# Designing a minibinder against a Lactobacillales ATP-binding protein

The target was an ATP-binding protein from Lactobacillales. The starting site lay mainly on loops and helices near its C-terminus.

Target: MAFNITSGPTATAQKVVLYGVEGIGKSTFASQFPDAVFIDIEGSTSNMDVKRMPSPRSWQMIMDEVEDVKQRQICQTLIIDSGDWAERKCKEHLAVLGKWTDSNNDYGAKYVALEKEFGQLVNKLSDVVEAGINVVVIAHAKLKKKEEPDQMGAYDRYQLKMEDKTGAMLKEWADIVLFANYETTIVTDSKTNSKKATGGQRVMFAAHHPGWDAKNRHNLPDKLPLEFGAIAHIFQKQVAPPVQTIPQPPVEQPQQEQATATATVETPQENQFSREPFSIDSGINSALAQLMTANEVTEDEIKALVAEKGYMPFETPVRDYPLDLVQGGLVAQWDKIFTDIKAKRAY

Starting three-helix binder: QPFFDLNPMGMGRYAVKAAQYFFERALRDPERERLAYAAYEYGRYTLERYIELSERRGDEEAVRFLREKQRELEELFREFERRMEELRRRRQ

Here is the predicted structure of the unmutated complex.
């Protein structure tokens, strides 16, 4: 078998990440890409005249819609609005499987699960690009403190409003990472000595900076107006090659604006080496609650077993279980249930 | 037949039944909408899991049955979403 060596660019479709401050017009900008179709997870396009897939309500629906776009070849550009909302759906999906919680007592195992599962979406998006369709992933920006060893303190920088590993994955995946922000001119009022913001230009940054992530593989200017025309040449086809250089869009000096800060949601799980006294939700079926009390079985132990066996997501409260699961399964087969629970206990 | 000893086809029937149960509850009480979506996602996961298991076992009848349950689940979900959207409009 012989492997052919090729030269020059191998794909013309582009992988784009656009992130920026709230309200800057990210969806409007993305809608100007050629023959754009939205997977609108966030609901940000409701008042826009755009083409949309059905609004996905689940992680698997997002995955199926991306596959459908590839298989049917229905657009030139697929827009994911937004990557951070897709990540939220991924976390919900993992929570259903018992692989994601708001606590952090799994020693980071949830972040490994998230990276793996979100990576499946990124792989599907790569397949879309290989099929000749541009992909634009929109995300919100967050400010995060960054500590430098040679500085007296930390400084804030913009990054994708996502978990560190999934955000890094998108940045590495993309051909172009654009940071959209306002550029504000600050002037001092000579009469009051107070500072006032003037102007309000929307810009996008195409080069990395200590204050934000950005990149491009197309020799774009470091700062551009937030207008599709500024990058349109990357997405145009030439009918006849000119002897002249393709013009670059002009670069203007717009405003900056601060992004919405992101709070850390990590909380420790309850750390148990012996069985503590516990209360049982009063909404749980009384017969089941009596069995749980008599055998010192927690609600989480019930939920874990039920989810592992394939009957209910872990997140579903036991009080919300269908009666046939509770009476016909849990209560009626308690000896088997308790044996299975004991086999999985660490203590 | 004990409940927790269901074979893959029995698990597939239950996945659809459970999702329908939560869809109906969310239509009567919209505050339970999140539980309905969780049951749908889990039902899809469960069906895919048992299809894969049945394929590894060479059980073609179970695979065909479970793929039919996948189609049934998707139709129930589309109808659920349609009815939830109607409810949202009537509340505005």
């Amino acid at each position: 078998m012989a492997f052919n060596i090729t030269s020059g660019p191998t794909a013309t479709a582009q992988k784009v990440v656009l992130y920026g401050v709230e309200g800057i017009g990210k969806s409007t900008f993305a809608s100007q890409f050629p023959d754009a179709v939205f997977i609108d997870i966030e609901g940000s396009t409701s008042n826009m005249d755009v083409k949309r897939m059905p609004s996905p309500r689940s992680w698997q629906m997002i995955m199926d819609e991306v596959e459908d776009v590839k298989q049917r070849q229905i657009c030139q550009t697929l827009i994911i609005d937004s990557g951070d909302w897709a990540e939220r759906k991924c976390k919900e999906h993992l929570a259903v499987l018992g692989k994601w919680t708001d606590s952090n007592n799994d020693y980071g195992a949830k972040y490994v699960a998230l990276e793996k599962e979100f990576g499946q979406l990124v792989n599907k998006l790569s397949d879309v690009v290989e099929a000749g369709i541009n992909v634009v992933v929109i995300a919100h920006a967050k400010l995060k403190k960054k500590e430098e060893p040679d500085q007296m303190g930390a400084y804030d920088r913009y990054q994708l409003k996502m978990e560190d590993k999934t955000g890094a994955m998108l940045k590495e995946w993309a051909d172009i990472v654009l940071f959209a922000n306002y550029e504000t001119t600050i002037v001092t009022d000579s009469k009051t000595n107070s500072k006032k913001a003037t102007g309000g230009q929307r810009v996008m940054f195409a080069a990395h900076h200590p204050g934000w992530d950005a990149k491009n593989r197309h020799n774009l200017p470091d700062k551009l107006p937030l207008e599709f025309g500024a990058i349109a040449h990357i997405f145009q086809k030439q009918v006849a090659p000119p002897v002249q250089t393709i013009p670059q869009p002009p670069v203007e000096q717009p405003q900056q604006e601060q992004a919405t800060a992101t709070a850390t949601v990590e909380t420790p799980q309850e750390n148990q080496f012996s069985r503590e006294p516990f209360s049982i939700d009063s909404g749980i079926n009384s017969a089941l609650a009596q069995l749980m009390t008599a055998n010192e079985v927690t609600e989480d132990e019930i939920k874990a077993l039920v989810a592992e066996k394939g009957y209910m997501p872990f997140e579903t409260p036991v009080r919300d279980y269908p009666l046939d699961l509770v009476q016909g399964g849990l209560v009626a087969q308690w000896d088997k249930i308790f044996t299975d629970i004991k086999a999985k206990r660490a203590y | 037949q004990p409940f927790f000893d269901l074979n893959p086809m029995g698990m597939g029937r239950y996945a659809v039944k459970a999702a329908q149960y939560f869809f109906e509850r969310a239509l009567r009480d919209p505050e339970r909408e999140r539980l309905a979506y969780a049951a749908y996602e889990y039902g899809r996961y469960t069906l895919e899991r048992y299809i894969e298991l049945s394929e590894r076992r060479g059980d073609e009848e179970a695979v065909r049955f479970l793929r039919e349950k996948q189609r049934e689940l998707e139709e129930l979900f589309r109808e659920f979403e349609r009815r939830m959207e109607e409810l949202r409009r009537r509340r505005q």

Every structure and binding outcome here was computed, not measured. Each step was compared with the incumbent, the best design up to then.

## The second helix

Step 1 combined Y37D and E41L, and predicted affinity was essentially unchanged. Binder position 37 had no steady contact either way. Leu41 lost the glutamate's hydrogen bond to the target's Trp59 backbone, but also its repulsive proximity to Glu92, so these effects may have cancelled as the pose shifted.

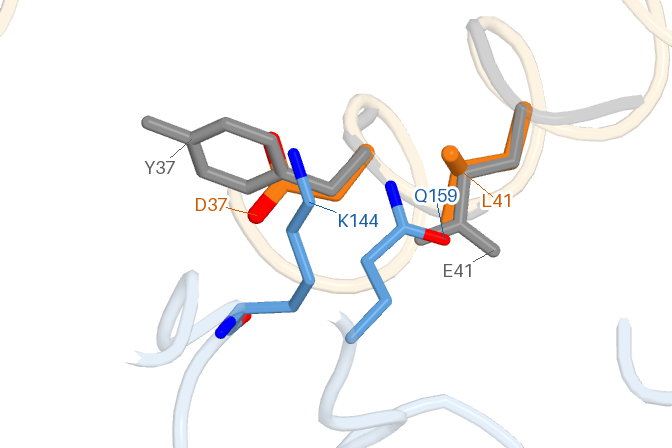
E41L and Y37D near target Lys144 and Gln159, with old side chains gray, new ones orange and target residues blue. These views use one predicted model apiece and draw its polar contacts as dashes; the discussion ignores those that don't recur across predictions.

With R34K, L35S, E41I and E48Q, step 2 was expected to be a much weaker binder. Binder Arg34 had paired with target Glu315, and Leu35 had rested against target Asp320. Shortening both may have loosened the helix, but no reliable pose emerged to show it.

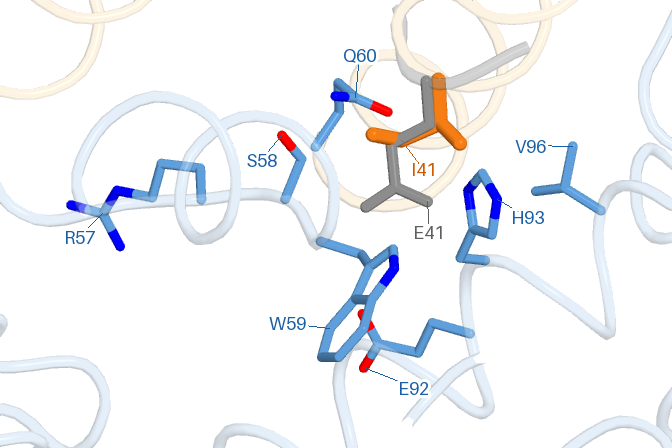
E41I beside target Ser58, Trp59 and Glu92.

## Around the target's Tyr311 loop

M11G, alone in step 3, was predicted to destabilize the complex severely, leaving the pose uncertain. Binder Met11 had covered target Gly310 and Tyr311. Glycine offers no side chain for packing and favors helices poorly, and either could have mattered.

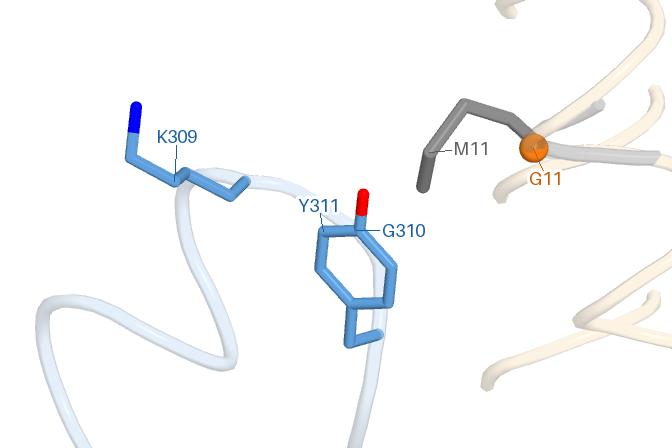
M11G next to target Lys309, Gly310 and Tyr311.

Step 4 brought F3L, Y14L, Y40H and R44Y, and underperformed badly in silico. The binder's Phe3 and Tyr14 had both lain against target Tyr311, while its Arg44 had paired with target Asp64. Losing those rings was a plausible cause, though the new pose was too uncertain to interpret.

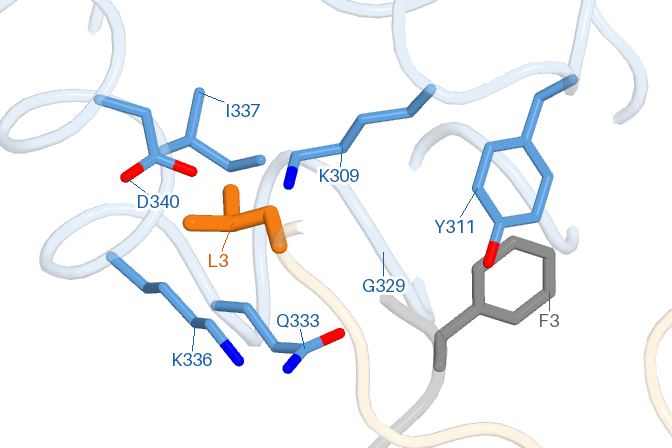
F3L near target Tyr311, Gly329 and Gln333.

## The flanks of the interface

R32F in step 5 was predicted to be harmless. Binder Arg32 had formed a salt bridge with target Asp320, whereas phenylalanine found no steady partner. The bridge seemed dispensable, although a different pose clouded the comparison.

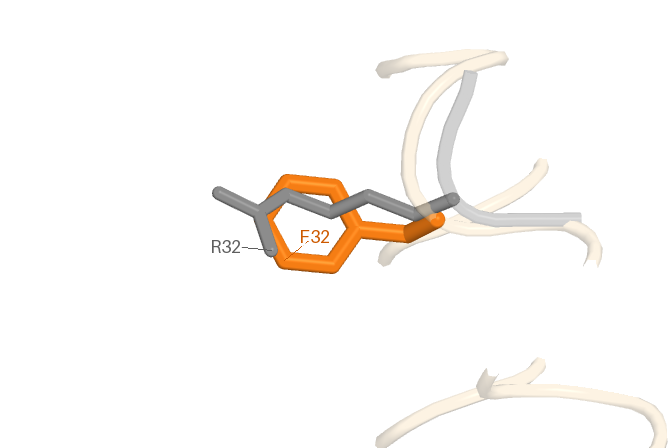
R32F, with no target residue close enough to draw.

Step 6, E48V, increased predicted affinity sharply and became the incumbent. Binder Glu48 had only grazed target Gln60, and valine only grazed target Leu143 and Asp156. The gain probably came from the shifted pose: binder Arg34 now paired with target Glu42, and binder Leu6 made a backbone hydrogen bond with target Ala197, although bonds to target Gln333 were lost. Removing a negative charge may have permitted the approach to Asp156.

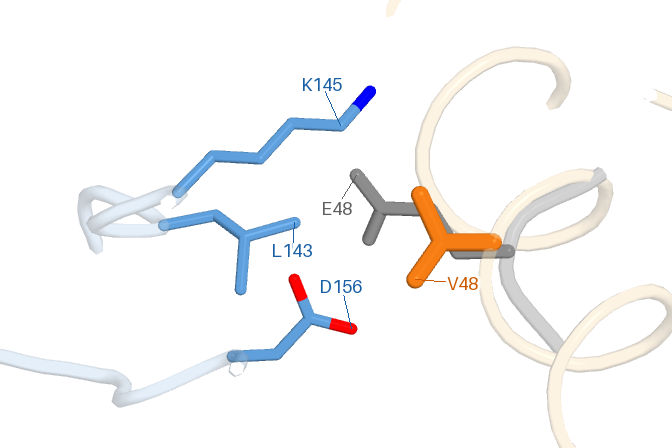
E48V near target Leu143, Lys145 and Asp156.

## The N-terminal segment

F3Y, D5W, N7Y and A38W made step 7 a far weaker binder by prediction, with no dependable pose. Binder Asp5 had paired with target Lys196, Phe3 had touched target Gly329, and Ala38 had sat against target Glu22. Tryptophan could not keep that salt bridge and may have been too bulky at position 38.

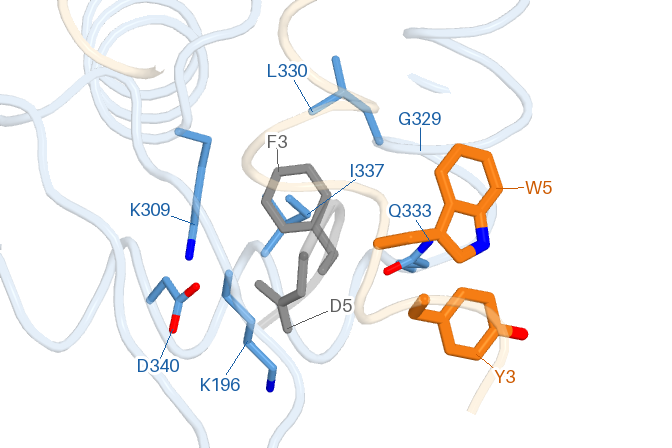
F3Y and D5W near target Lys196, Gly329 and Gln333.

Predicted affinity decreased with P8K in step 8. Binder Pro8 had nestled against target Ile186 and Ala197, but lysine made no lasting contact. The pose shifted, regaining the bonds to target Gln333 while losing those to Ala197 and Glu42. Proline's compact ring had probably helped seat the binder.

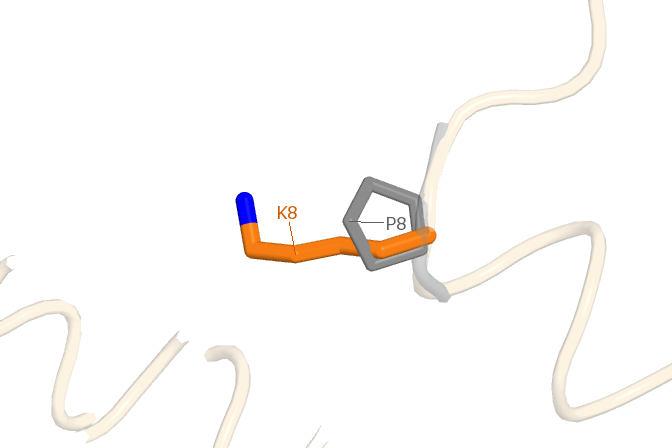
P8K, with no target residue within drawing range.

## The patch around the target's Tyr182

Step 9 paired Y42F with L53K and outperformed the incumbent in silico, so both were kept. Binder Phe42 still packed against target Tyr182 and Gly310 through Pro313, without the tyrosine's hydrogen bonds to the Ala307 and Gly310 backbones. Binder Lys53 retained leucine's packing on target Thr185 and Ile186 and added a hydrogen bond to the Thr184 backbone. The N-terminal bonds to target Gln333 also returned. Neither replacement could be credited alone, but the hydroxyl appeared unnecessary.

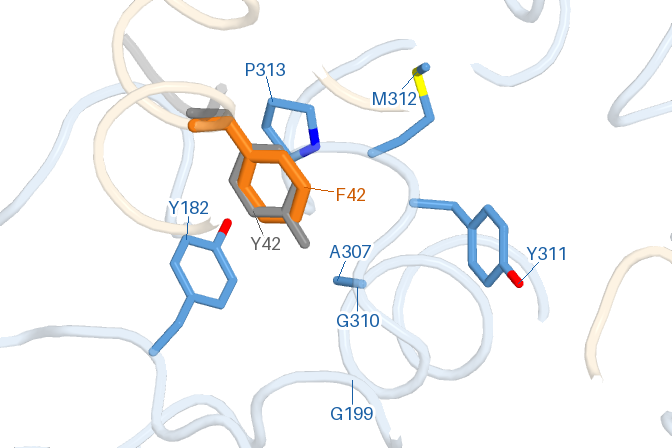
Y42F among target Tyr182, Ala307, Gly310 and Pro313.

F4Y, N7F, Y14E and Y45D, in step 10, were predicted to be very harmful. Binder Tyr4 hydrogen-bonded to target Lys336 and Asp340 but left Tyr311, Leu325 and Leu330, which phenylalanine had contacted. Binder Glu14 lost target Met312, and positions 7 and 45 lost their faint contacts. In the shifted pose, new polar bonds apparently failed to repay the lost hydrophobic packing.

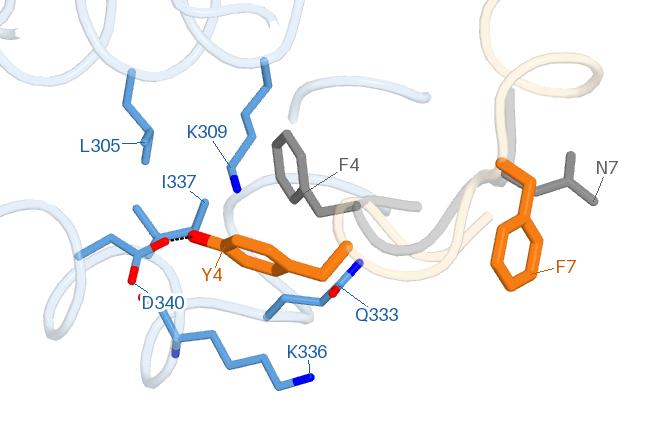
F4Y and N7F, with target Lys309, Lys336, Ile337 and Asp340.

Step 11 introduced N7R, R25I, K53P and R57H, and predicted affinity fell steeply. Binder Ile25 could not keep arginine's salt bridge to target Asp320. Binder Pro53 lost the bond to target Thr184 and may have distorted its helix. The binder's His57 touched target Lys195 instead of Ile186, while its position 7 stayed marginal.

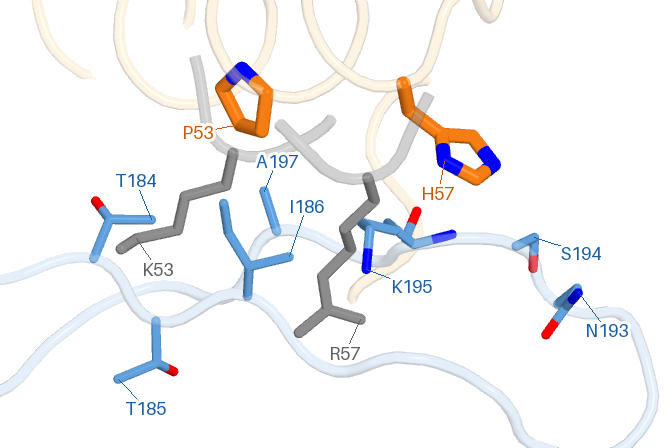
R57H and K53P beside target Thr184, Ile186 and Lys195.

## Both sides of the Tyr311 loop

In step 12, L6D, A39V, R44Q and T46I were predicted to stabilize the complex, and all were carried forward. Binder Val39 and Ile46 packed against target Pro313 and Gly310, which their smaller predecessors had only brushed. Binder Asp6 gave up target Tyr311 and Ala197, and Gln44 lost a faint contact. Elsewhere, hydrogen bonds rearranged, with binder Tyr14 gaining one to target Asp324. Fuller nonpolar packing was a plausible, but not isolated, explanation.

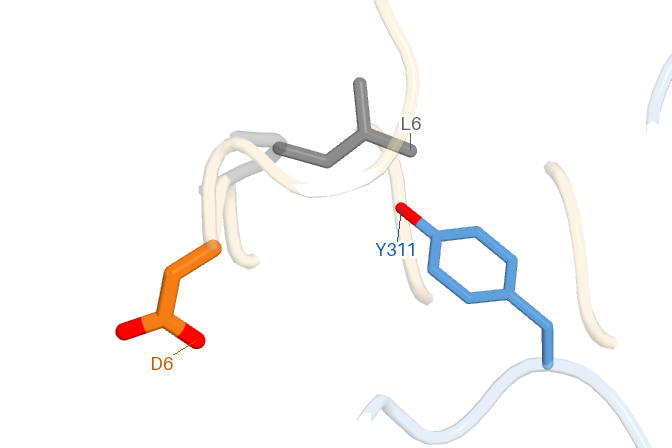
L6D beside target Tyr311.

Step 13, with F3E, F4I, M11G and V48E, underperformed in silico. The binder's Glu3, Gly11 and Glu48 had no steady contacts, and its Ile4 kept target Lys309 and Tyr311 but lost Gly329, Leu330 and Ile337. Much of the hydrophobic cover was gone, and the direction agreed with M11G alone.

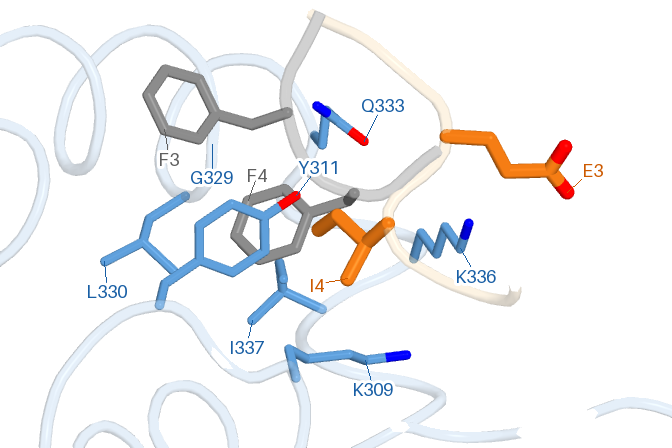
F4I and F3E near target Tyr311, Leu330 and Ile337.

P2A in step 14 left predicted affinity about level. Binder Pro2 had no steady partner by then, and alanine merely skimmed target Tyr311, so little seemed at stake.

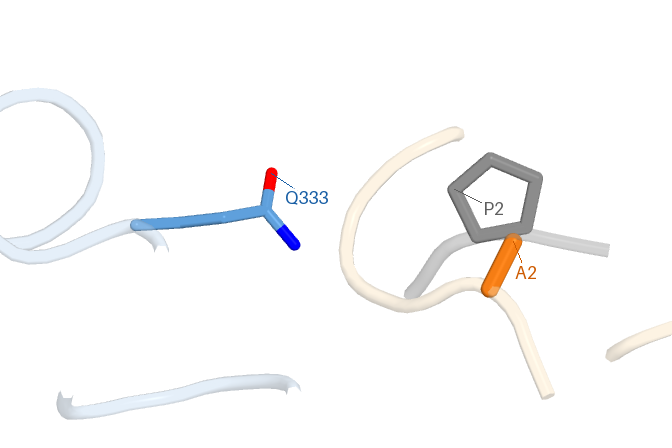
P2A near target Gln333.

Y14W, R34M, V39A and E74K, in step 15, performed on par with the incumbent in silico. Binder Trp14 extended its packing to target Pro322 and Leu325. As the pose shifted, binder Met34 traded salt bridges with target Glu22 and Glu42 for packing around Tyr158. The binder's Ala39 loosened against target Pro313, and its Lys74 barely reached target Ile186. Gains and losses may have balanced.

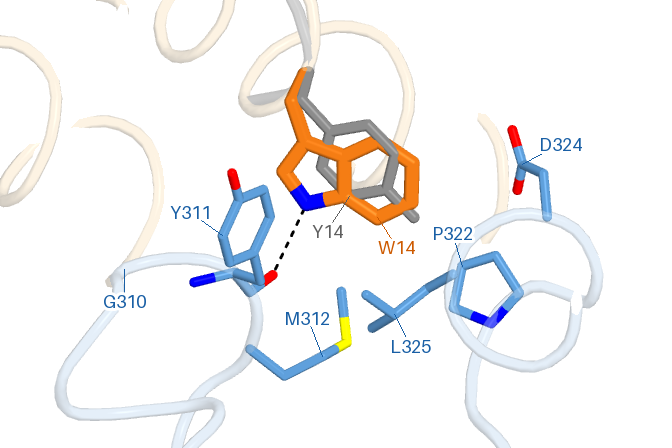
Y14W among target Tyr311, Met312, Pro322 and Leu325.

## The assembled interface

The best design came from step 12 and was expected to be a much stronger binder than the start. It carried L6D, A39V, Y42F, R44Q, T46I, E48V and L53K.

Final binder: QPFFDDNPMGMGRYAVKAAQYFFERALRDPERERLAYAVYEFGQYILVRYIEKSERRGDEEAVRFLREKQRELEELFREFERRMEELRRRRQ

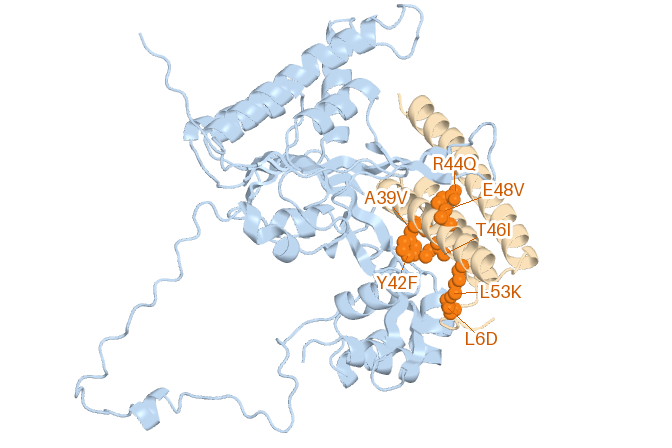
The final complex, with the target pale blue, the binder pale orange and replaced side chains as orange spheres.

The predictions favored hydrophobic cover over the target's Gly310 to Pro313 loop and its neighboring helices. On the binder, that meant phenylalanines at 3, 4, 22 and 42, methionine at 11, a large aromatic at 14, and branched nonpolar residues at 39 and 46. Around this core, binder Lys17, Arg25 and Arg34 complemented target Asp324, Asp320 and Glu22/Glu42, respectively, though Arg34 appeared replaceable.

The clearest single-replacement preferences in the models were binder Val48 over glutamate, Pro8 over lysine and Met11 over glycine. Grouped replacements argued more tentatively against shrinking or charging the aromatic anchors, adding bulk at binder position 38, or putting proline inside the second helix.